Engineer: The target is a MAE-28990/MAE-18760-like HEPN domain-containing protein from Pseudomonadota.

Target sequence: MRAIIADLEDREYSIRRLLDHVDEVSEVRGKIDVIVVLKSTVFISLYNNVEATVYAVIEKIHDLASSLEYDELIQPLKTKTLRYSFGKTAGAFMLDPQRVVLEEHALRSSNARFPTLSDYLRRQSLFSGNVDARKLNVIGISYGMPKLLFSKFNAEHMLWVKNKRNKIAHGEQSMSDGGQGLKTLDLRRASDSVSIILREFIAASDLYLKNRAYHKASLSHQASVRQVSSQDQLA

Starting minibinder sequence: MDVELFLEWTKDVSKENLEAIIESLKGNVNVYAPQAFPSDEDKDVNVDDLSFDEFDRQYEENVAGVEELIEKLEARL

Modelled complex:
Amino acid sequence: MRAIIADLEDREYSIRRLLDHVDEVSEVRGKIDVIVVLKSTVFISLYNNVEATVYAVIEKIHDLASSLEYDELIQPLKTKTLRYSFGKTAGAFMLDPQRVVLEEHALRSSNARFPTLSDYLRRQSLFSGNVDARKLNVIGISYGMPKLLFSKFNAEHMLWVKNKRNKIAHGEQSMSDGGQGLKTLDLRRASDSVSIILREFIAASDLYLKNRAYHKASLSHQASVRQVSSQDQLA
Amino acid sequence: MDVELFLEWTKDVSKENLEAIIESLKGNVNVYAPQAFPSDEDKDVNVDDLSFDEFDRQYEENVAGVEELIEKLEARL
Repeated sequence: MRAIIADLEDREYSIRRLLDHVDEVSEVRGKIDVIVVLKSTVFISLYNNVEATVYAVIEKIHDLASSLEYDELIQPLKTKTLRYSFGKTAGAFMLDPQRVVLEEHALRSSNARFPTLSDYLRRQSLFSGNVDARKLNVIGISYGMPKLLFSKFNAEHMLWVKNKRNKIAHGEQSMSDGGQGLKTLDLRRASDSVSIILREFIAASDLYLKNRAYHKASLSHQASVRQVSSQDQLA
Repeated sequence: MDVELFLEWTKDVSKENLEAIIESLKGNVNVYAPQAFPSDEDKDVNVDDLSFDEFDRQYEENVAGVEELIEKLEARL
């Protein structure tokens, strides 16, 4: 996780420099056309930092889990192995449990390993330009991580970044239109909110990896994480 | 959510397969709870249609539904 945090810090530093430059240029007459484009670039960069950080975290999980045999995996990773091996509809215990039993038998007979992320993505997807706080939880939970409780303030800013980037990327707004009427302070708040959410996700993932929570034998140590969710219901 | 439908679909499942289903559900409560949501692993799934509060509430309801399903399936053993 040190390398992932270092890369995030480098990306955050780059965004801070961009925002500082926007403030400097804002004091120069006749630069409004440049300023609005630079503000739109902040959204694109912030969203790219989200996807890059999530990708790096999930890649680390795949790298460590790829050394395990199928039966050593926790159930969420077994499901992903089945989907990688037999297609997108495989591992559907809620829809076709008898088929899953046959799929598992076939998989054990082949002695298949959990794929690297690069191999997995040749057949499956992780995200498609749609990462916000809700999607981040769906991704993390699909790897056996606990659901994270993000503040609504931070989640709303991350959603704003995603939606703004998508409008610009899909041509609904030009780079100039995307930057219109925005204060640098609001962009700094969005950058801070994205940073907080990504660091919360990294911290949860670091704990997941330190506890070997991808390994079936570690399930007794994971009981406290699941009981925290049950305890929250009781509180 | 579809606890009754799942119970009907599995009513004739062998004891061995039923035990495997129950073990998978217990190990995957957190994975199956989001499967009531749109998912990128399914091509027609999108979480953008839920508010943050709706997402959290539906997650908790789905966890409770999976736990109820486990209890009812265990009662068949």

Analyst: Every structure and outcome here is a computed prediction, not a measurement.

Engineer: Should p.Gly27Tyr in the binder be avoided?

Analyst: Yes, predicted binding drops. The mutation adds a large aromatic side chain to the binder's second helix. Neither version docks convincingly, so contacts cannot explain the drop. The starting design remains the template, the best design so far.

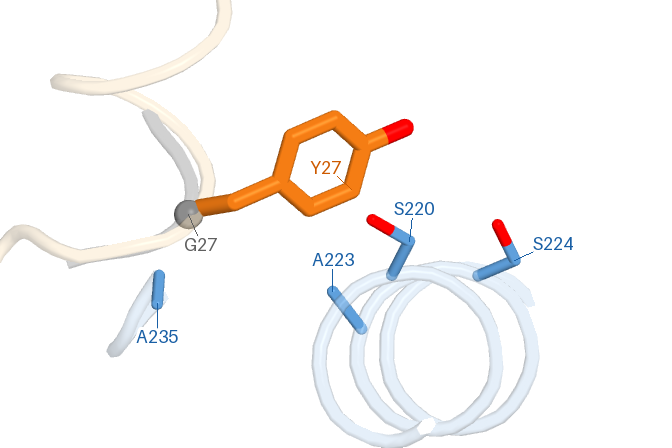
p.Gly27Tyr, with the old binder overlaid on the new pose: old residue gray, new side chain orange, and target Ser220, Ala223, Ser224 and Ala235 blue. Throughout, dashed lines are the polar contacts of just the one model drawn; the text goes by what most predictions agree on, which may be fewer bonds.

Engineer: Before I put p.Asp2Asn/p.Lys43Gly on the order sheet, does it hurt binding?

Analyst: No, it's predicted to be essentially neutral. Each mutation removes a charge from a binder loop, but the binder still has no reliable placement on the target. Neither is carried forward from this variant.

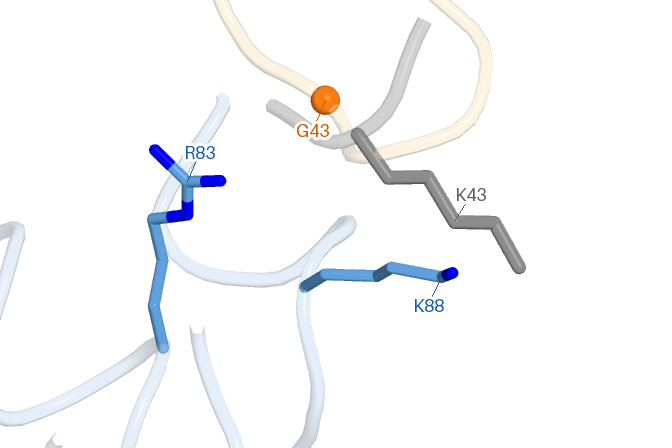
p.Lys43Gly with target Arg83 and Lys88, the old binder overlaid on the new pose.

Engineer: If p.Phe52Met/p.Asp56Gln were adopted, would it be worth keeping?

Analyst: No, modelled binding declines. The binder's third helix loses an aromatic ring and a negative charge together. With the docking uncertain before and after, I can't assign the loss to either.

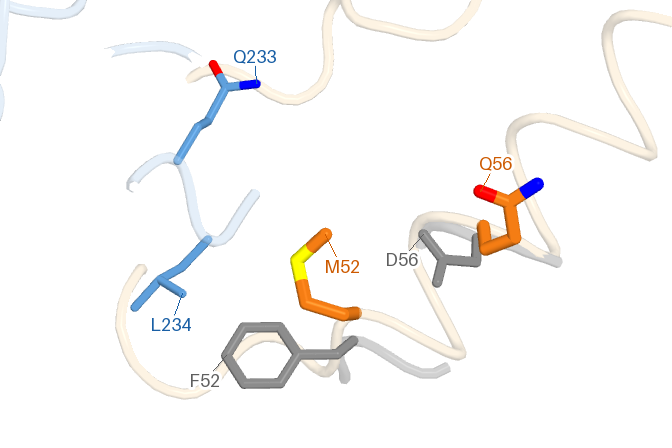
p.Phe52Met/p.Asp56Gln with target Gln233 and Leu234, the old binder overlaid on the new pose.

Engineer: Should I steer clear of p.Trp9Lys/p.Ser24Ile?

Analyst: No, it boosts predicted binding greatly, and this variant becomes the template. The binder now has a well-defined placement. Lys9, in its first helix, hydrogen-bonds to the backbone of target Leu95, while Ile24, in its second, rests against target Phe93 and Glu104. An amine suits a backbone carbonyl, and isoleucine offers an aromatic ring more nonpolar surface than serine does. Either mutation, or both, could account for the gain.

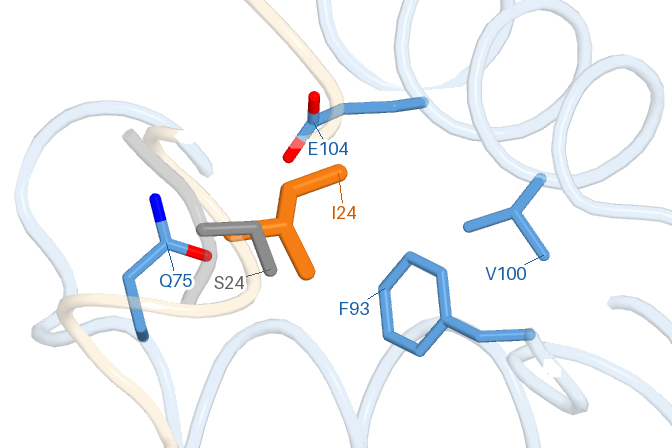
p.Ser24Ile with target Gln75, Phe93, Val100 and Glu104.

Engineer: Before I order p.Val45Gln, does it hurt binding?

Analyst: Yes, binding is expected to suffer. This binder loop valine has no persistent contact, and glutamine only grazes target Asn130. Binder Asp44 gains a salt bridge to target Lys135, so the contacts leave the decline unexplained. Val45 stays.

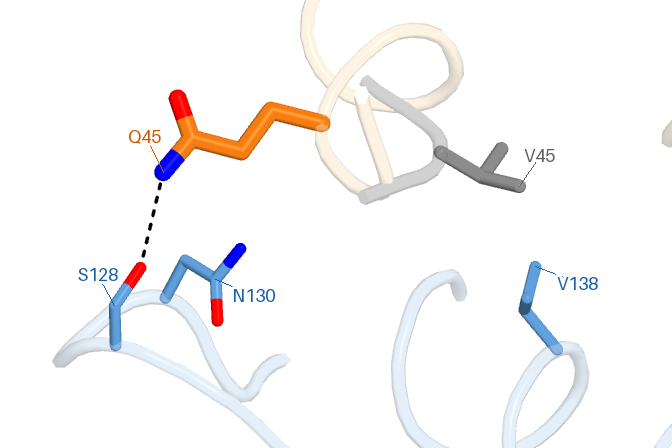
p.Val45Gln with target Ser128, Asn130 and Val138.

Engineer: Would p.Phe6Ile be worth keeping?

Analyst: No, computed binding declines. Phe6, in the binder's first helix, lies against target Phe93, Met94 and Pro97. Isoleucine reaches only Met94, and binder Phe37 loses its own contact with that methionine. The smaller, branched side chain probably covers this hydrophobic patch less well.

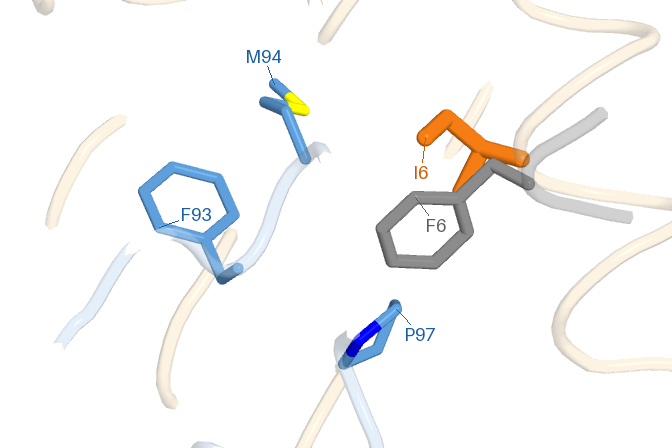
p.Phe6Ile with target Phe93, Met94 and Pro97.

Engineer: Should p.Val45Glu/p.Leu50Ile be avoided?

Analyst: Yes, predicted binding drops sharply. In the binder's loop, Glu45 just brushes target Ser128, where valine had no lasting partner, and residue 50 keeps its backbone hydrogen bond to target Arg134. The binder shifts, however, and its Thr10 leaves target Pro97. An altered loop shape may be responsible, though I can't separate the mutations' effects.

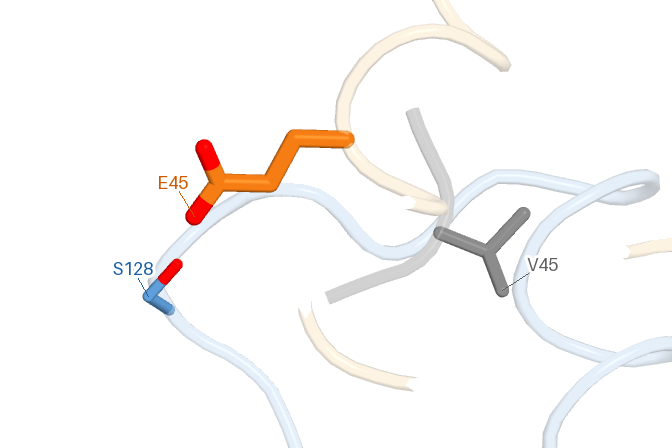
p.Val45Glu with target Ser128, the old binder overlaid on the new pose.

Engineer: Before p.Lys9Arg/p.Asp56Glu goes on the order sheet, does it cost any binding?

Analyst: No, it's essentially neutral in the prediction. Both mutations preserve charge and partner: binder residue 9 still hydrogen-bonds to the backbone of target Leu95, and residue 56 still forms a salt bridge with target Lys147. Binder Met1 picks up target Met94, while binder Phe55 loses target Lys147. The template is unchanged.

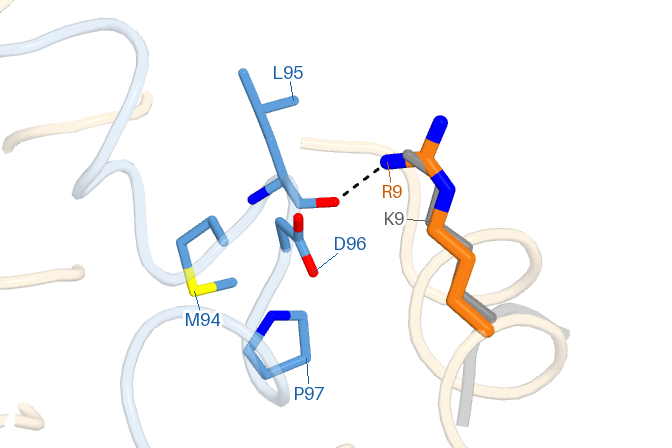
p.Lys9Arg with target Met94, Leu95, Asp96 and Pro97.

Engineer: If p.Phe52Ala were adopted, would it earn its place?

Analyst: No, modelled binding falls steeply. Phe52, in the binder's third helix, nestles among target Arg134, Ala155, Glu156 and Leu159. Alanine holds none of them, and binder Val47 also stops packing against Arg134. The ring appears to be an anchor, covering nonpolar side chains and the carbon stems of charged ones that a methyl group cannot reach.

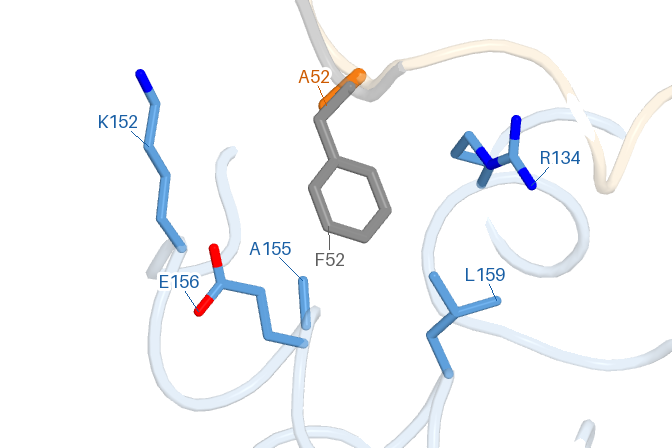
p.Phe52Ala with target Arg134, Lys152, Ala155, Glu156 and Leu159.

Engineer: Is p.Asn28Val one to avoid?

Analyst: Yes, expected binding drops. Asn28, in the binder's second helix, sits against target Gln75, whereas valine only skims Gln75 and Thr79. The binder moves, breaking the salt bridge from its Glu23 to target Lys216, and its Val31 and Tyr32 lose target Pro76 and Phe93, respectively. A small amide seems to suit this polar spot better than a branched hydrocarbon.

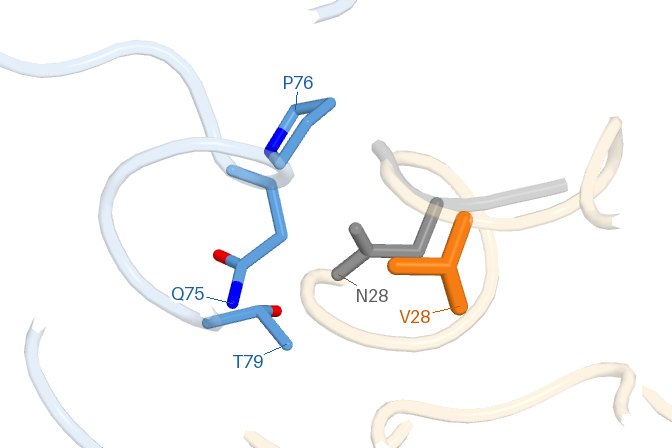
p.Asn28Val with target Gln75, Pro76 and Thr79.

Engineer: Before I order p.Phe6Tyr, tell me: does it hurt binding?

Analyst: Yes, predicted binding suffers. Tyrosine keeps phenylalanine's contacts with target Phe93, Met94 and Pro97, although binder Thr10 loses Pro97. The added hydroxyl may be awkward to bury in this nonpolar patch. Together with the isoleucine variant, that suggests a preference for a plain aromatic ring, and the template keeps Phe6.

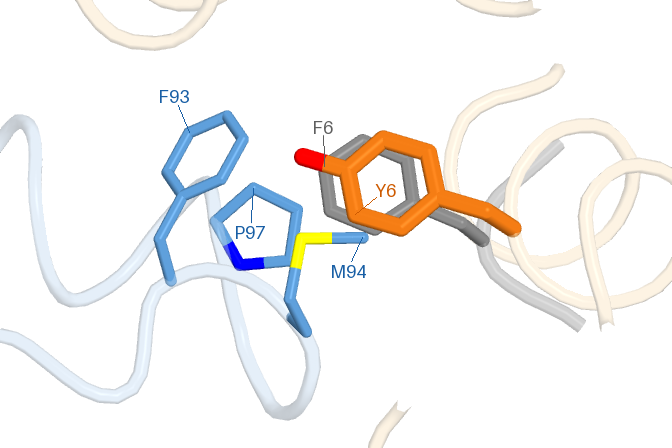
p.Phe6Tyr with target Phe93, Met94 and Pro97.

Engineer: Would p.Ile24Arg be worth keeping for binding purposes?

Analyst: Not especially; computed binding barely changes. Like isoleucine, arginine lies against target Phe93. It also meets target Val100, hydrogen-bonds to Tyr70, Gln75 and Thr79, and turns the Glu104 contact into a salt bridge. Meanwhile, binder Ala20 loses target Val101. The cost of desolvating and immobilizing arginine may cancel the new bonds, so a longer list of contacts need not mean a better design. Ile24 stays.

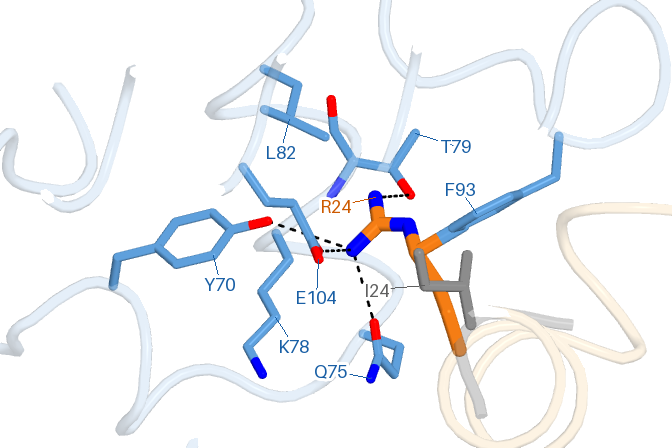
p.Ile24Arg with target Tyr70, Gln75, Thr79, Phe93 and Glu104.

Engineer: Should p.Asp42Tyr be avoided?

Analyst: Yes, modelled binding drops. Binder loop residue Asp42 forms a salt bridge with target Arg83, while tyrosine finds no stable partner. Binder Ile24 gains target Gln75, but binder Thr10, Val13 and Ala20 lose target Pro97, Gln98 and Val101, respectively. Removing the charge pair may loosen the fit well beyond the loop.

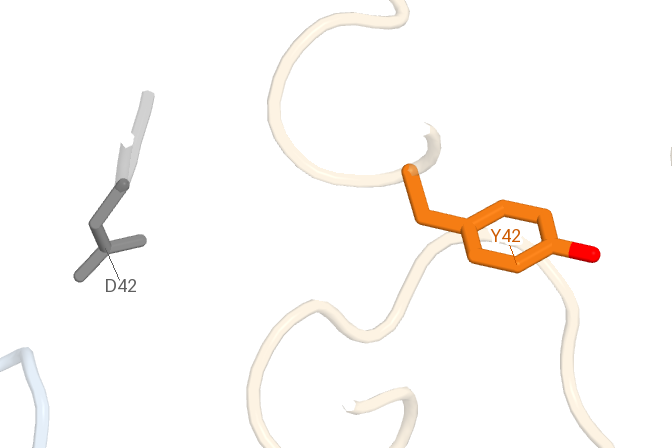
p.Asp42Tyr, the old binder overlaid on the new pose, with no target residue near enough to draw.

Engineer: Before I add p.Lys9Tyr to the order, does it harm binding?

Analyst: Yes, binding is predicted to weaken. Lysine's hydrogen bond to the backbone of target Leu95 gives way to a glancing contact, though binder Met1 gains target Met94. Since arginine keeps that bond and fares about as well as lysine, the position seems to favor a flexible, positively charged donor.

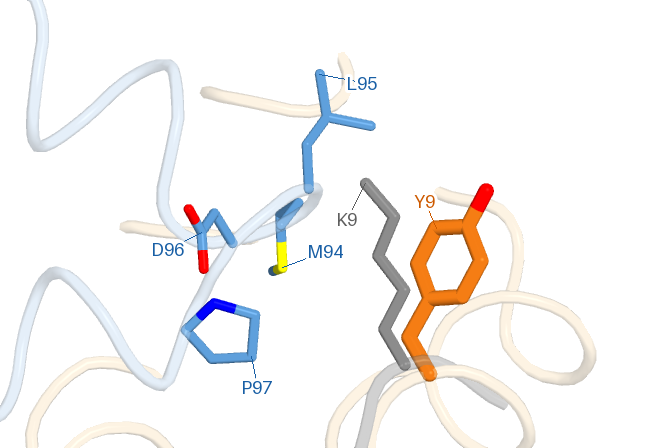
p.Lys9Tyr with target Met94, Leu95, Asp96 and Pro97.

Engineer: If p.Pro34Ala were adopted, would it be worth keeping?

Analyst: Yes, predicted binding improves greatly, and this variant becomes the template. In the binder's second helix, proline contacts target Val138, while alanine settles against target Ile141. That exchange alone hardly explains so large a gain. Proline lacks the amide hydrogen used in helical hydrogen bonding, so alanine plausibly lets the helix sit better on this hydrophobic surface.

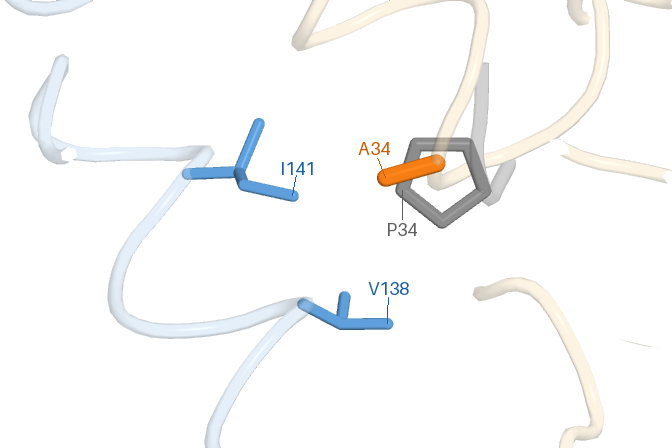
p.Pro34Ala with target Val138 and Ile141.

Engineer: Should p.Lys43Gly, on its own, be avoided?

Analyst: No, it boosts expected binding and joins the template. Neither residue makes a sustained target contact, but the neighboring loop residues engage: binder Asp44 gains hydrogen bonds to the side chain and backbone of target Ser128, and the backbone of binder Val45 bonds to target Lys135. Binder Phe55 loses target Lys147. Glycine's backbone freedom probably helps the loop fit. Its earlier, neutral pairing with p.Asp2Asn comes from a binder with no settled placement, so the benefit may depend on context.

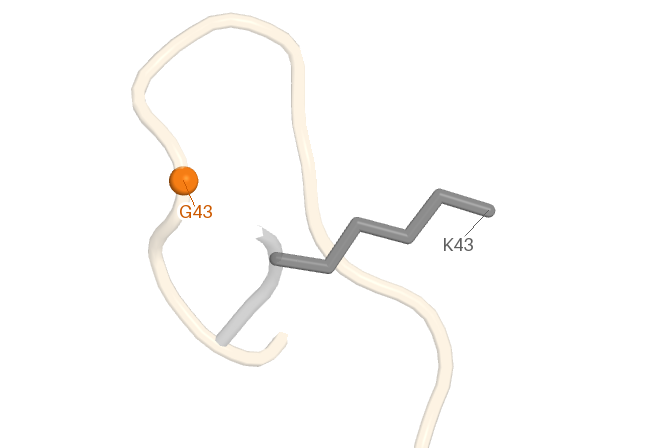
p.Lys43Gly, with no target residue near enough to draw.

Engineer: Before I put p.Ile21Phe on the order sheet, does it hurt binding?

Analyst: No, it's computed to be about neutral. Ile21, in the binder's second helix, touches target Phe93 and Pro97; phenylalanine touches Pro97 and Val101. Binder Lys9 and Thr10 gain target Pro97, and binder Asn17 gains Val101, but binder Met1, Phe6 and Val13 lose target Met94, Phe93 and Gln98, respectively. The packing seems merely redistributed, and Ile21 stays.

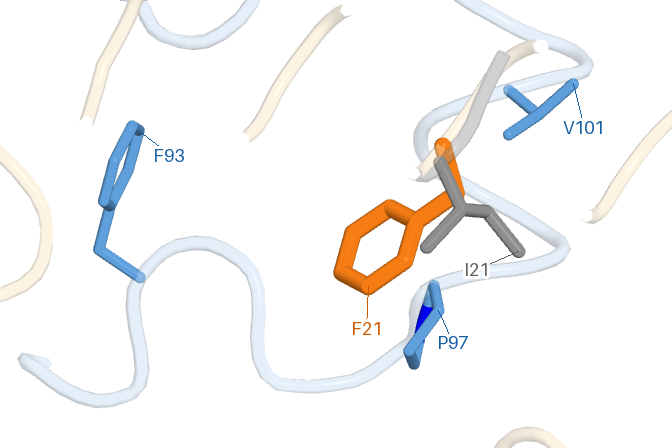
p.Ile21Phe with target Phe93, Pro97 and Val101.

Engineer: Would p.Tyr32Phe be worth adopting?

Analyst: Not especially; predicted binding barely changes. From the binder's second helix, either ring leans on target Phe93 and Met94, which suggests the hydroxyl contributes little. The template keeps Tyr32.

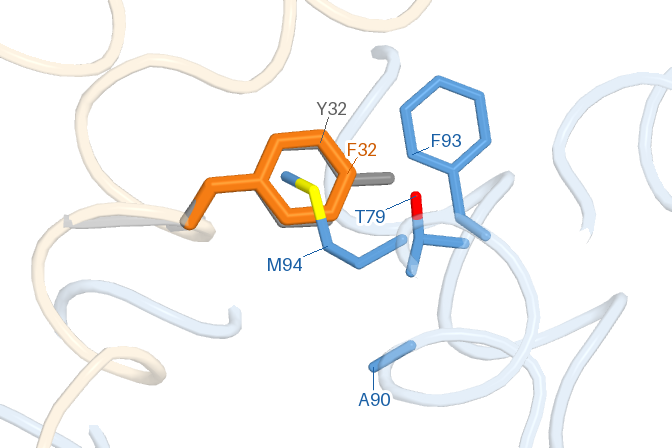
p.Tyr32Phe with target Thr79, Ala90, Phe93 and Met94.

Engineer: Which variant ranks best overall?

Analyst: The one carrying p.Trp9Lys/p.Ser24Ile/p.Pro34Ala/p.Lys43Gly. It has a confidently modelled interface and is predicted to bind far better than the starting design.

Its sequence is: MDVELFLEKTKDVSKENLEAIIEILKGNVNVYAAQAFPSDEDGDVNVDDLSFDEFDRQYEENVAGVEELIEKLEARL

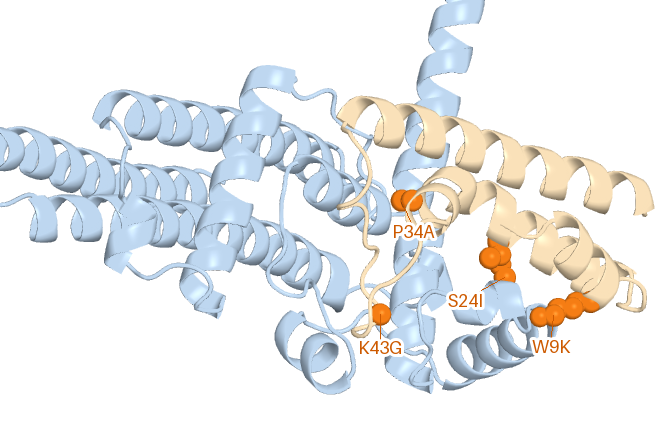
The whole final complex, with the target pale blue, the binder pale orange and the side chains that differ from the start as orange spheres.

Engineer: What does this target want from a binder?

Analyst: The predictions favor hydrophobic cover for target Phe93, Met94 and Pro97, supplied by binder Phe6, Ile21, Ile24, Leu25 and Tyr32. Position 6 prefers phenylalanine to isoleucine or tyrosine, whereas 21 and 32 tolerate phenylalanine and 24 tolerates arginine. At the edges, they favor lysine or arginine at binder position 9 for the backbone of target Leu95, and asparagine at 28 for target Gln75 and Thr79.

Elsewhere, they favor a large ring at binder position 52 against target Arg134 and Leu159, alanine over proline at 34 beside target Val138 and Ile141, and glycine at 43 in the loop that meets target Ser128 and Lys135. Acidic binder residues complement this basic region: Asp44 pairs with target Lys135, Asp48 with Arg134 and Lys162, Asp53 with Lys152, and Asp56 with Lys147, although no variant isolates their contributions.

The predictions argue against shrinking binder Phe52, putting valine at 28, placing tyrosine at 9 or 42, or exchanging Val45 for glutamine. The paired p.Val45Glu/p.Leu50Ile is also strongly disfavored, so loop positions deserve care even where their side chains make little contact.